Researcher: The target is an RNase A-like domain-containing protein from Bacillus, possibly just one domain of it: VPGGGLGAHEARGGHLLERHVGKTDEELLQRLESDTRITGASTFTDRATAENIANNVLNNPRNQELIQNWLNNSRNNRPLALPYSGNEIIGRGIQRGSTTIEEMTNAKIILKKDANGKFILTGYPN

The starting nanobody, numbered sequentially along the chain, is: QVQLQESGGGLEQPGGSLRLSCATSGVTGIIYSNGWYRQAPGKQRELVATFIIGGKIKYADFVEGRFTISRDNAKNTVYLQMNGLRPEDTAVYYCHALIFLRGSRKAENYWGQGTQVTVSS

The predicted pose of the binder on its target:
Amino acid sequence: VPGGGLGAHEARGGHLLERHVGKTDEELLQRLESDTRITGASTFTDRATAENIANNVLNNPRNQELIQNWLNNSRNNRPLALPYSGNEIIGRGIQRGSTTIEEMTNAKIILKKDANGKFILTGYPN
Amino acid sequence: QVQLQESGGGLEQPGGSLRLSCATSGVTGIIYSNGWYRQAPGKQRELVATFIIGGKIKYADFVEGRFTISRDNAKNTVYLQMNGLRPEDTAVYYCHALIFLRGSRKAENYWGQGTQVTVSS
């Protein structure tokens, strides 16, 4: 993963590993119970999967163009969301209102920028 | 074994009040929702009010602000305060819970035995 791996991004203030990697079904439900503002809770199957997805998203040439344009726009400090679409199960989760924890093949990687450049703020299957 | 125990039903006059209680026991898992349904003779069972995971509350439209659901977590008990009772509120009231048991990815329904509420002039 560009930028020194998911651990390096987490050290800069990211939450991907803490919130969205290797969570149990019970942990997903407990998060939905405790945080009334979220619309769902999801987890990548494991760290290797999360790193593979993050690596795929950040090395995609179209995404690199979007990232460069976003970095060059000094007036836009909002997080940048980058989608991933795939055919293999990469995680699971539940949306508020659903009664079933479902397997997931898609994801989002959310970037934030600061004075030191960009980092992965968060990411999750969807 | 999950058990739901209702109490507090009875006979009231129009405009009167009742308070229903439902004590829950035997839960090993996460309660997704817990609340009240009702069924009048010849009708389908319908939602009255329920807590949903994360503390949201849902009321049926016919409640029109007359009923209030509340919870005492220390007693594992959900209450339905029924004010402004009308003859059309006459039904059996069922406690309901939707529970993810430990190890399950799908929530299952659990029902109490029901308590009769009768509103007559």

Modeller: All the structures and outcomes here are predicted by a model, and none is measured in an experiment.

Researcher: Trial 1 makes G54D and R105I in the binder. G54, in CDR2, grazes target L32, E33, T36 and R96. R105, in CDR3, forms a salt bridge with target D25, lies near the like-charged R92, and meets I101 through packing and backbone hydrogen bonding. What happens?

Modeller: The pair is predicted to be strongly deleterious, with no reliable bound pose. Isoleucine cannot keep the salt bridge, and aspartate may be repelled by target E33, but either change could be responsible.

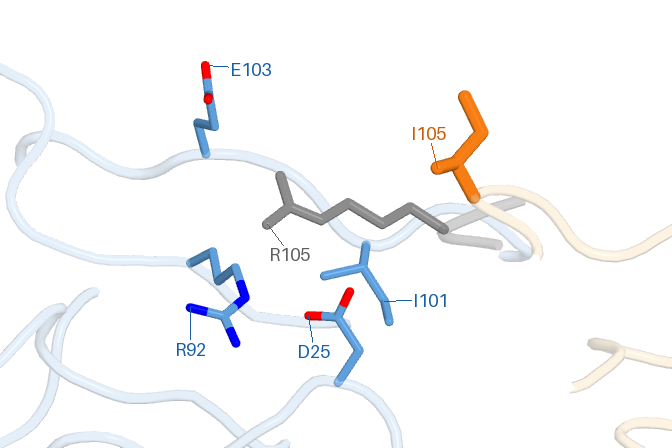
R105I, laid onto the earlier pose, with target D25, R92, I101 and E103; close-ups show the old side chain in gray, the new in orange and target residues in blue. Here and below, any dashes link polar atoms that lie close in one sampled model; only those that persist from model to model count as bonds in the text.

Researcher: Trial 2 returns to the starting design with K56I in CDR2 and N109D in CDR3. Neither original residue has a steady target contact.

Modeller: This comes out ahead in the prediction and becomes the best design so far. I56 rests against target R96, while D109 has no steady contact either. Trading a positive charge for a hydrophobic group beside an arginine plausibly helps, though D109 could contribute indirectly.

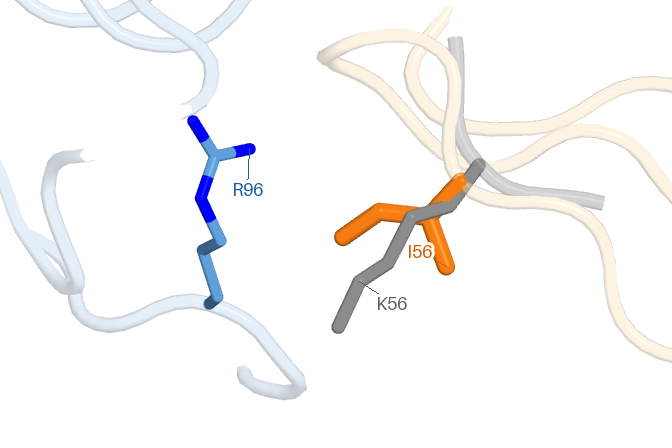
K56I with target R96.

Researcher: Trial 3 adds R102Y and K106R, both in CDR3. R102 has no lasting contact, and K106 only brushes target T99 and T100.

Modeller: They are predicted to be neutral together, so neither is kept. Y102 lies against target E26, and R106 brushes the same threonines. The added contact brings no evident net gain.

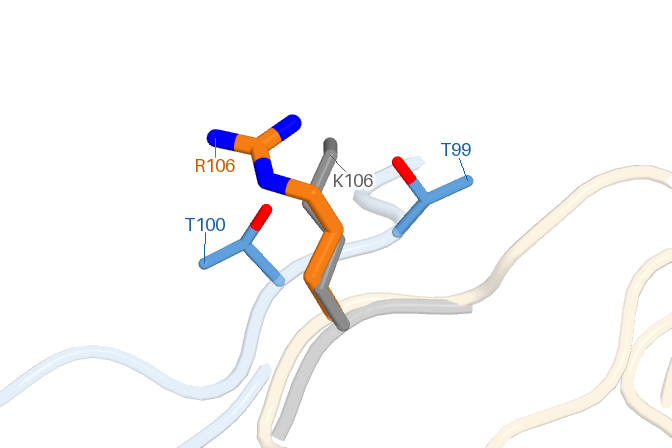
K106R with target T99 and T100.

Researcher: Trial 4 tries Y32R and R105T. Y32, in CDR1, hydrogen-bonds to the backbone of target G97 and S98, while R105 holds target D25 and I101.

Modeller: The calculation strongly disfavors them and finds no dependable pose. Threonine is short and uncharged, and arginine may not reproduce the tyrosine's fit against the target loop. Either loss might suffice.

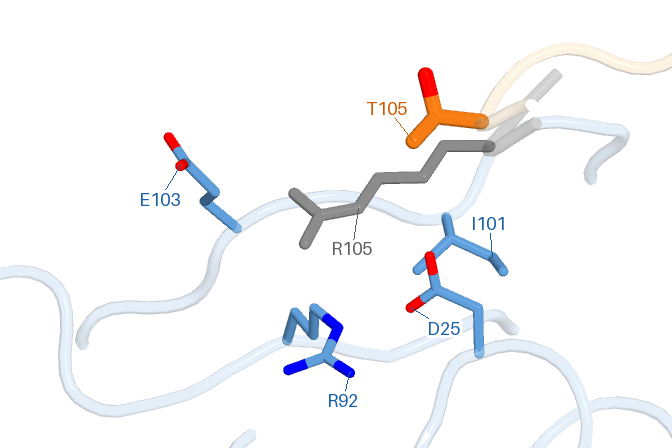
R105T, laid onto the earlier pose, with target D25, R92, I101 and E103.

Researcher: What about G54R and F100T, in trial 5? The G54 backbone now hydrogen-bonds to target E33, and F100, in CDR3, sits against target L29, I94, T99 and I101.

Modeller: They come out far behind, without a credible pose. Threonine probably leaves that largely hydrophobic patch poorly covered, and position 54 may lack room for arginine.

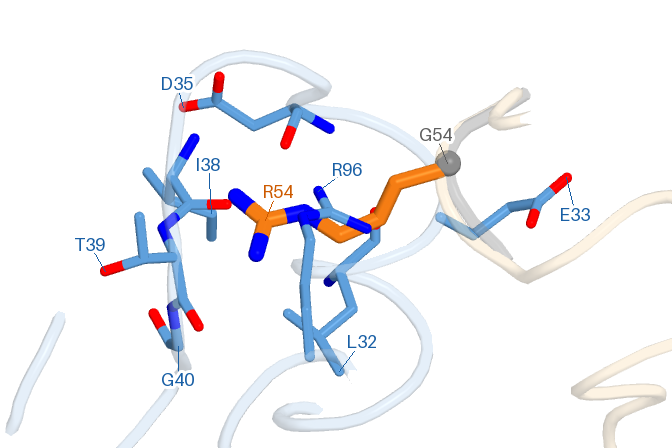
G54R, laid onto the earlier pose, with nearby target residues including L32, E33 and R96.

Researcher: Trial 6 combines G54Y with R105H, replacing the residues that bond to target E33 and D25, respectively.

Modeller: The prediction is strongly deleterious, and the binder has no settled placement. Histidine is shorter than arginine and mostly uncharged. Acidic, basic and aromatic replacements for G54 all fare badly, suggesting a need for glycine's size or flexibility, though each comes with another suspect change.

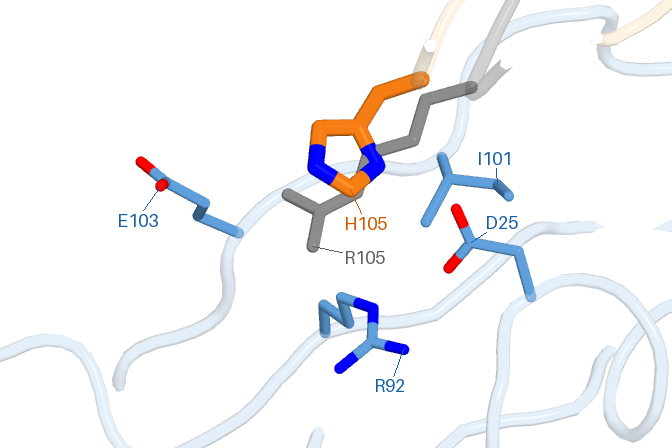
R105H with target D25, R92, I101 and E103.

Researcher: Trial 7 makes I56V and F100W. I56 leans on target R96, and F100 covers the patch around target L29 and I94.

Modeller: Both are conservative, yet the pair is heavily disfavored and yields no trustworthy pose. If threonine is too small at 100, tryptophan may be too large, although shortening I56 could also matter.

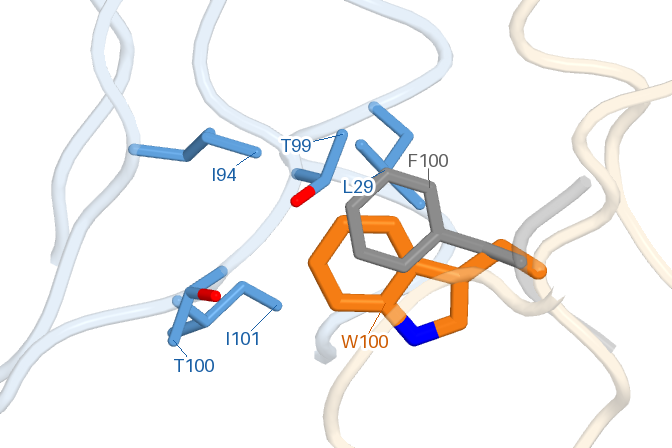
F100W with target L29, I94, T99, T100 and I101.

Researcher: Trial 8 pairs Y32R with R105Y. The original residues bond to the target's G97 and S98 backbone and to its D25, respectively.

Modeller: This falls far behind in the prediction, with no convincing pose. Tyrosine offers bulk at 105 but no charge for target D25. Y32R is shared with trial 4, however, and could explain both results.

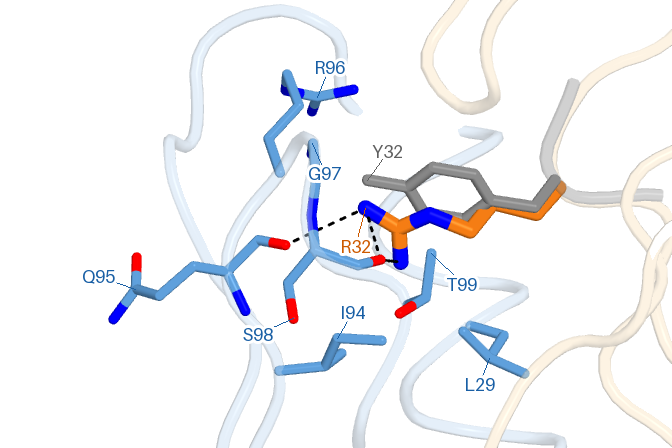
Y32R with target L29 and I94 through T99.

Researcher: Trial 9 changes CDR3 with L98S and K106Y. L98 lightly touches target T99, and K106 skims T99 and T100.

Modeller: The calculation disfavors the pair, though a pose survives. Both new residues keep those faint contacts, while binder R102 gains a salt bridge with target E26 and binder A107 settles against target T99. The contacts don't explain the decline; perhaps leucine helps support the binder's loop.

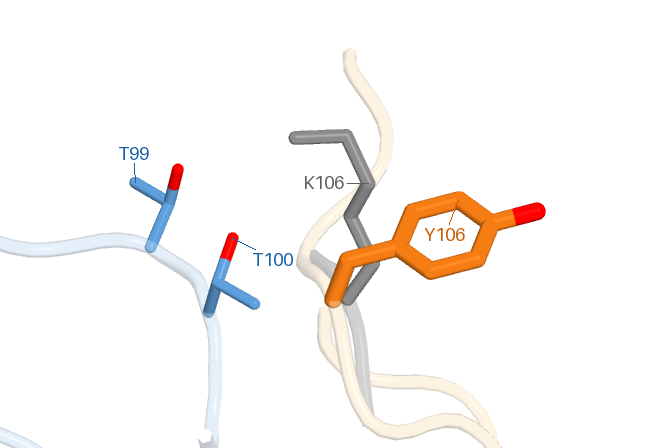
K106Y with target T99 and T100.

Researcher: Trial 10 brings I52D, in CDR2, together with R102Y. Neither original residue touches the target consistently.

Modeller: This is predicted to be beneficial, and both changes join the best design so far. D52 just reaches target R96, and Y102 lies against target E26. Binder Y32 gains packing with target L29, I94 and S98, while binder I53 loses its backbone hydrogen bond to R96. Since R102Y is also in the neutral trial 3, an acid near R96 is a tempting explanation, but I52D is never tested alone.

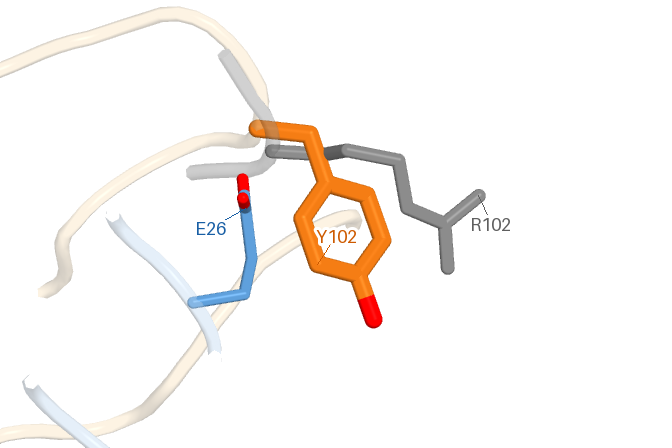
R102Y with target E26.

Researcher: Trial 11 makes I30L in CDR1 and G103L in CDR3. I30 rests on target E26 and L29, and G103 grazes E26.

Modeller: They come out far behind, and no reliable pose emerges. Leucine at 103 might crowd the target helix or strain the CDR3 turn, and the altered branching at 30 might fit less well.

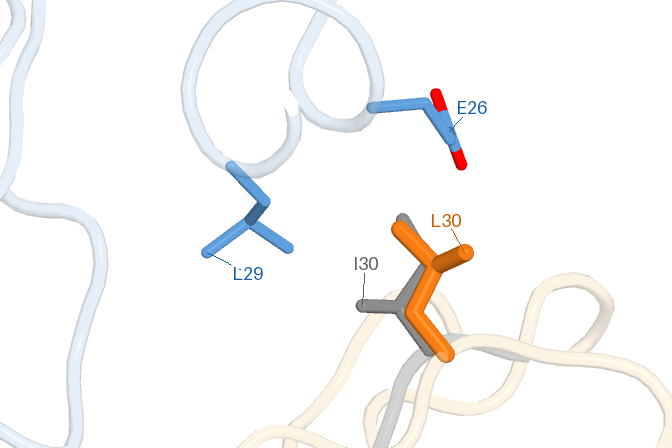
I30L, laid onto the earlier pose, with target E26 and L29.

Researcher: Trial 12 uses R105K and A107Y. R105 still holds target D25 and I101, while A107, also in CDR3, nestles against target T99 and shares a backbone hydrogen bond with it.

Modeller: The predicted effect is strongly deleterious, leaving the pose unresolved. Lysine retains the charge, so either arginine's shape matters too, or tyrosine is too bulky where the backbones meet, or both.

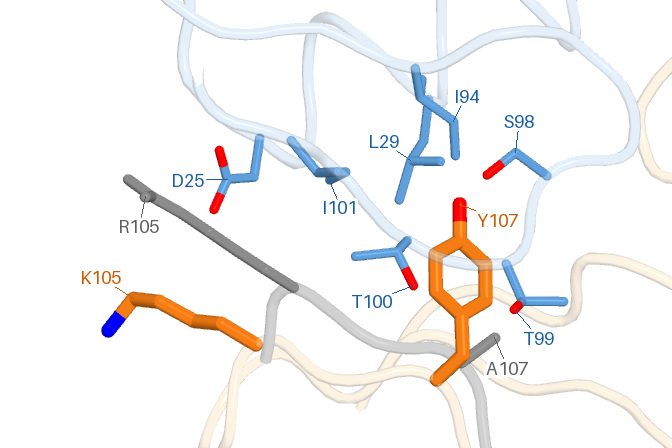
R105K and A107Y, laid onto the earlier pose, with target residues including D25, T99 and I101.

Researcher: Trial 13 puts R105S and A107H at those same contacts with target D25, I101 and T99.

Modeller: These are also strongly disfavored, with no dependable pose. Serine cannot form the salt bridge, and histidine may again push the backbones apart.

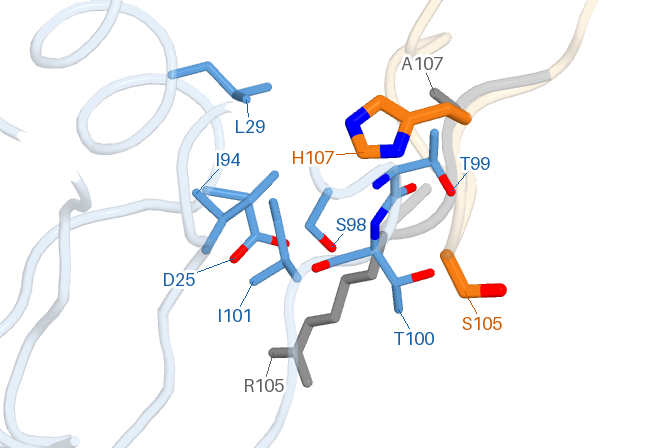
R105S and A107H, laid onto the earlier pose, with target residues including D25, T99 and I101.

Researcher: Trial 14 makes L98I and A107G. Both original residues now press against target T99, with A107 also bonding to its backbone.

Modeller: The calculation favors this pair, which enters the best design so far. I98 keeps its packing on target T99, and G107 gives up packing but retains the backbone bond. In this design, binder D52 forms a salt bridge with target R96, and binder I56 lies against target T36. A smaller residue at 107 may ease the backbone pairing, consistent with the results for rings there, though L98I may share the credit.

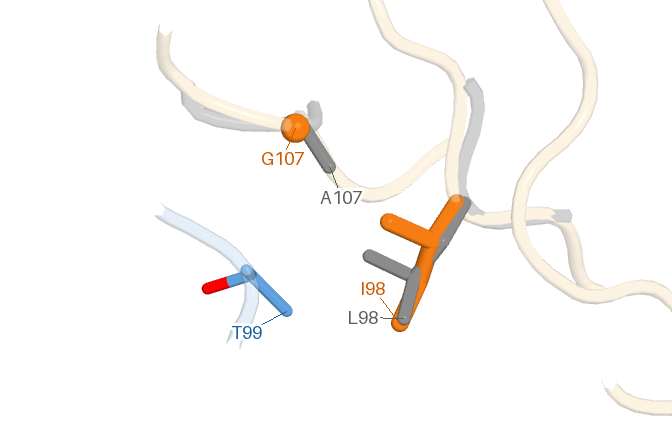
A107G and L98I with target T99.

Researcher: Trial 15 tries Y32N and I56S. Y32 lies against target L29, I94 and S98 and bonds to the G97 and S98 backbone, while I56 touches target T36.

Modeller: They come out behind and are dropped. N32 only skims target S98 and T99, and S56 has no steady contact. Binder F100 picks up target T100, but the salt bridge from binder D52 to target R96 disappears. The smaller polar residues probably give up too much packing and reach.

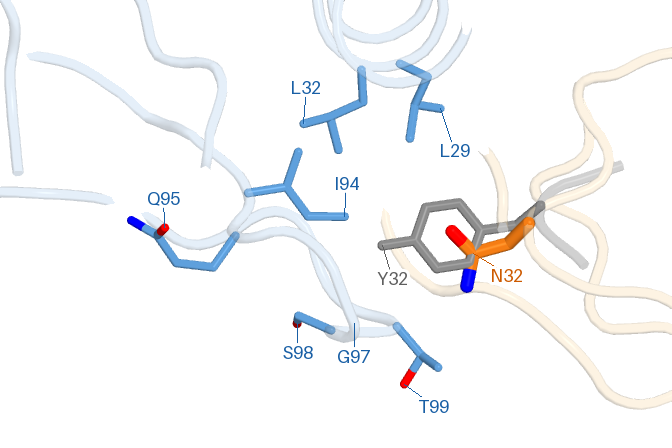
Y32N with target residues including L29, I94, G97 and S98.

Researcher: Which design is best overall?

Modeller: The one from trial 14, carrying I52D, K56I, L98I, R102Y, A107G and N109D. It comes out far ahead of the start, with a confidently predicted interface: QVQLQESGGGLEQPGGSLRLSCATSGVTGIIYSNGWYRQAPGKQRELVATFDIGGIIKYADFVEGRFTISRDNAKNTVYLQMNGLRPEDTAVYYCHAIIFLYGSRKGEDYWGQGTQVTVSS

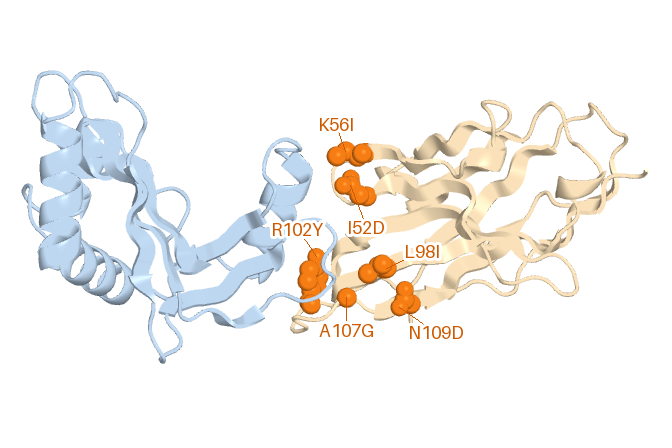
The whole final complex, with the target in pale blue, the binder in pale orange and side chains that differ from the start as orange spheres.

Researcher: What does this target want from a binder?

Modeller: The predictions favor hydrophobic cover for target L29, I94 and I101, supplied centrally by binder F100, with I30 and I53 also against L29. Binder Y32 adds a ring that both packs and hydrogen-bonds to the target loop at G97 and S98. The backbones of binder 105 and 107 pair with target I101 and T99, with arginine at 105 reaching target D25 and E103, and a small residue, glycine or alanine, at 107.

Around that core, they favor binder aspartate at 52 facing target R96, isoleucine at 56 and 98, and tyrosine at 102 against target E26. They disfavor designs that replace binder R105 or Y32, resize F100, or add bulk at 54, 103 or 107. Because every change comes in a pair, these preferences for single positions remain inferences.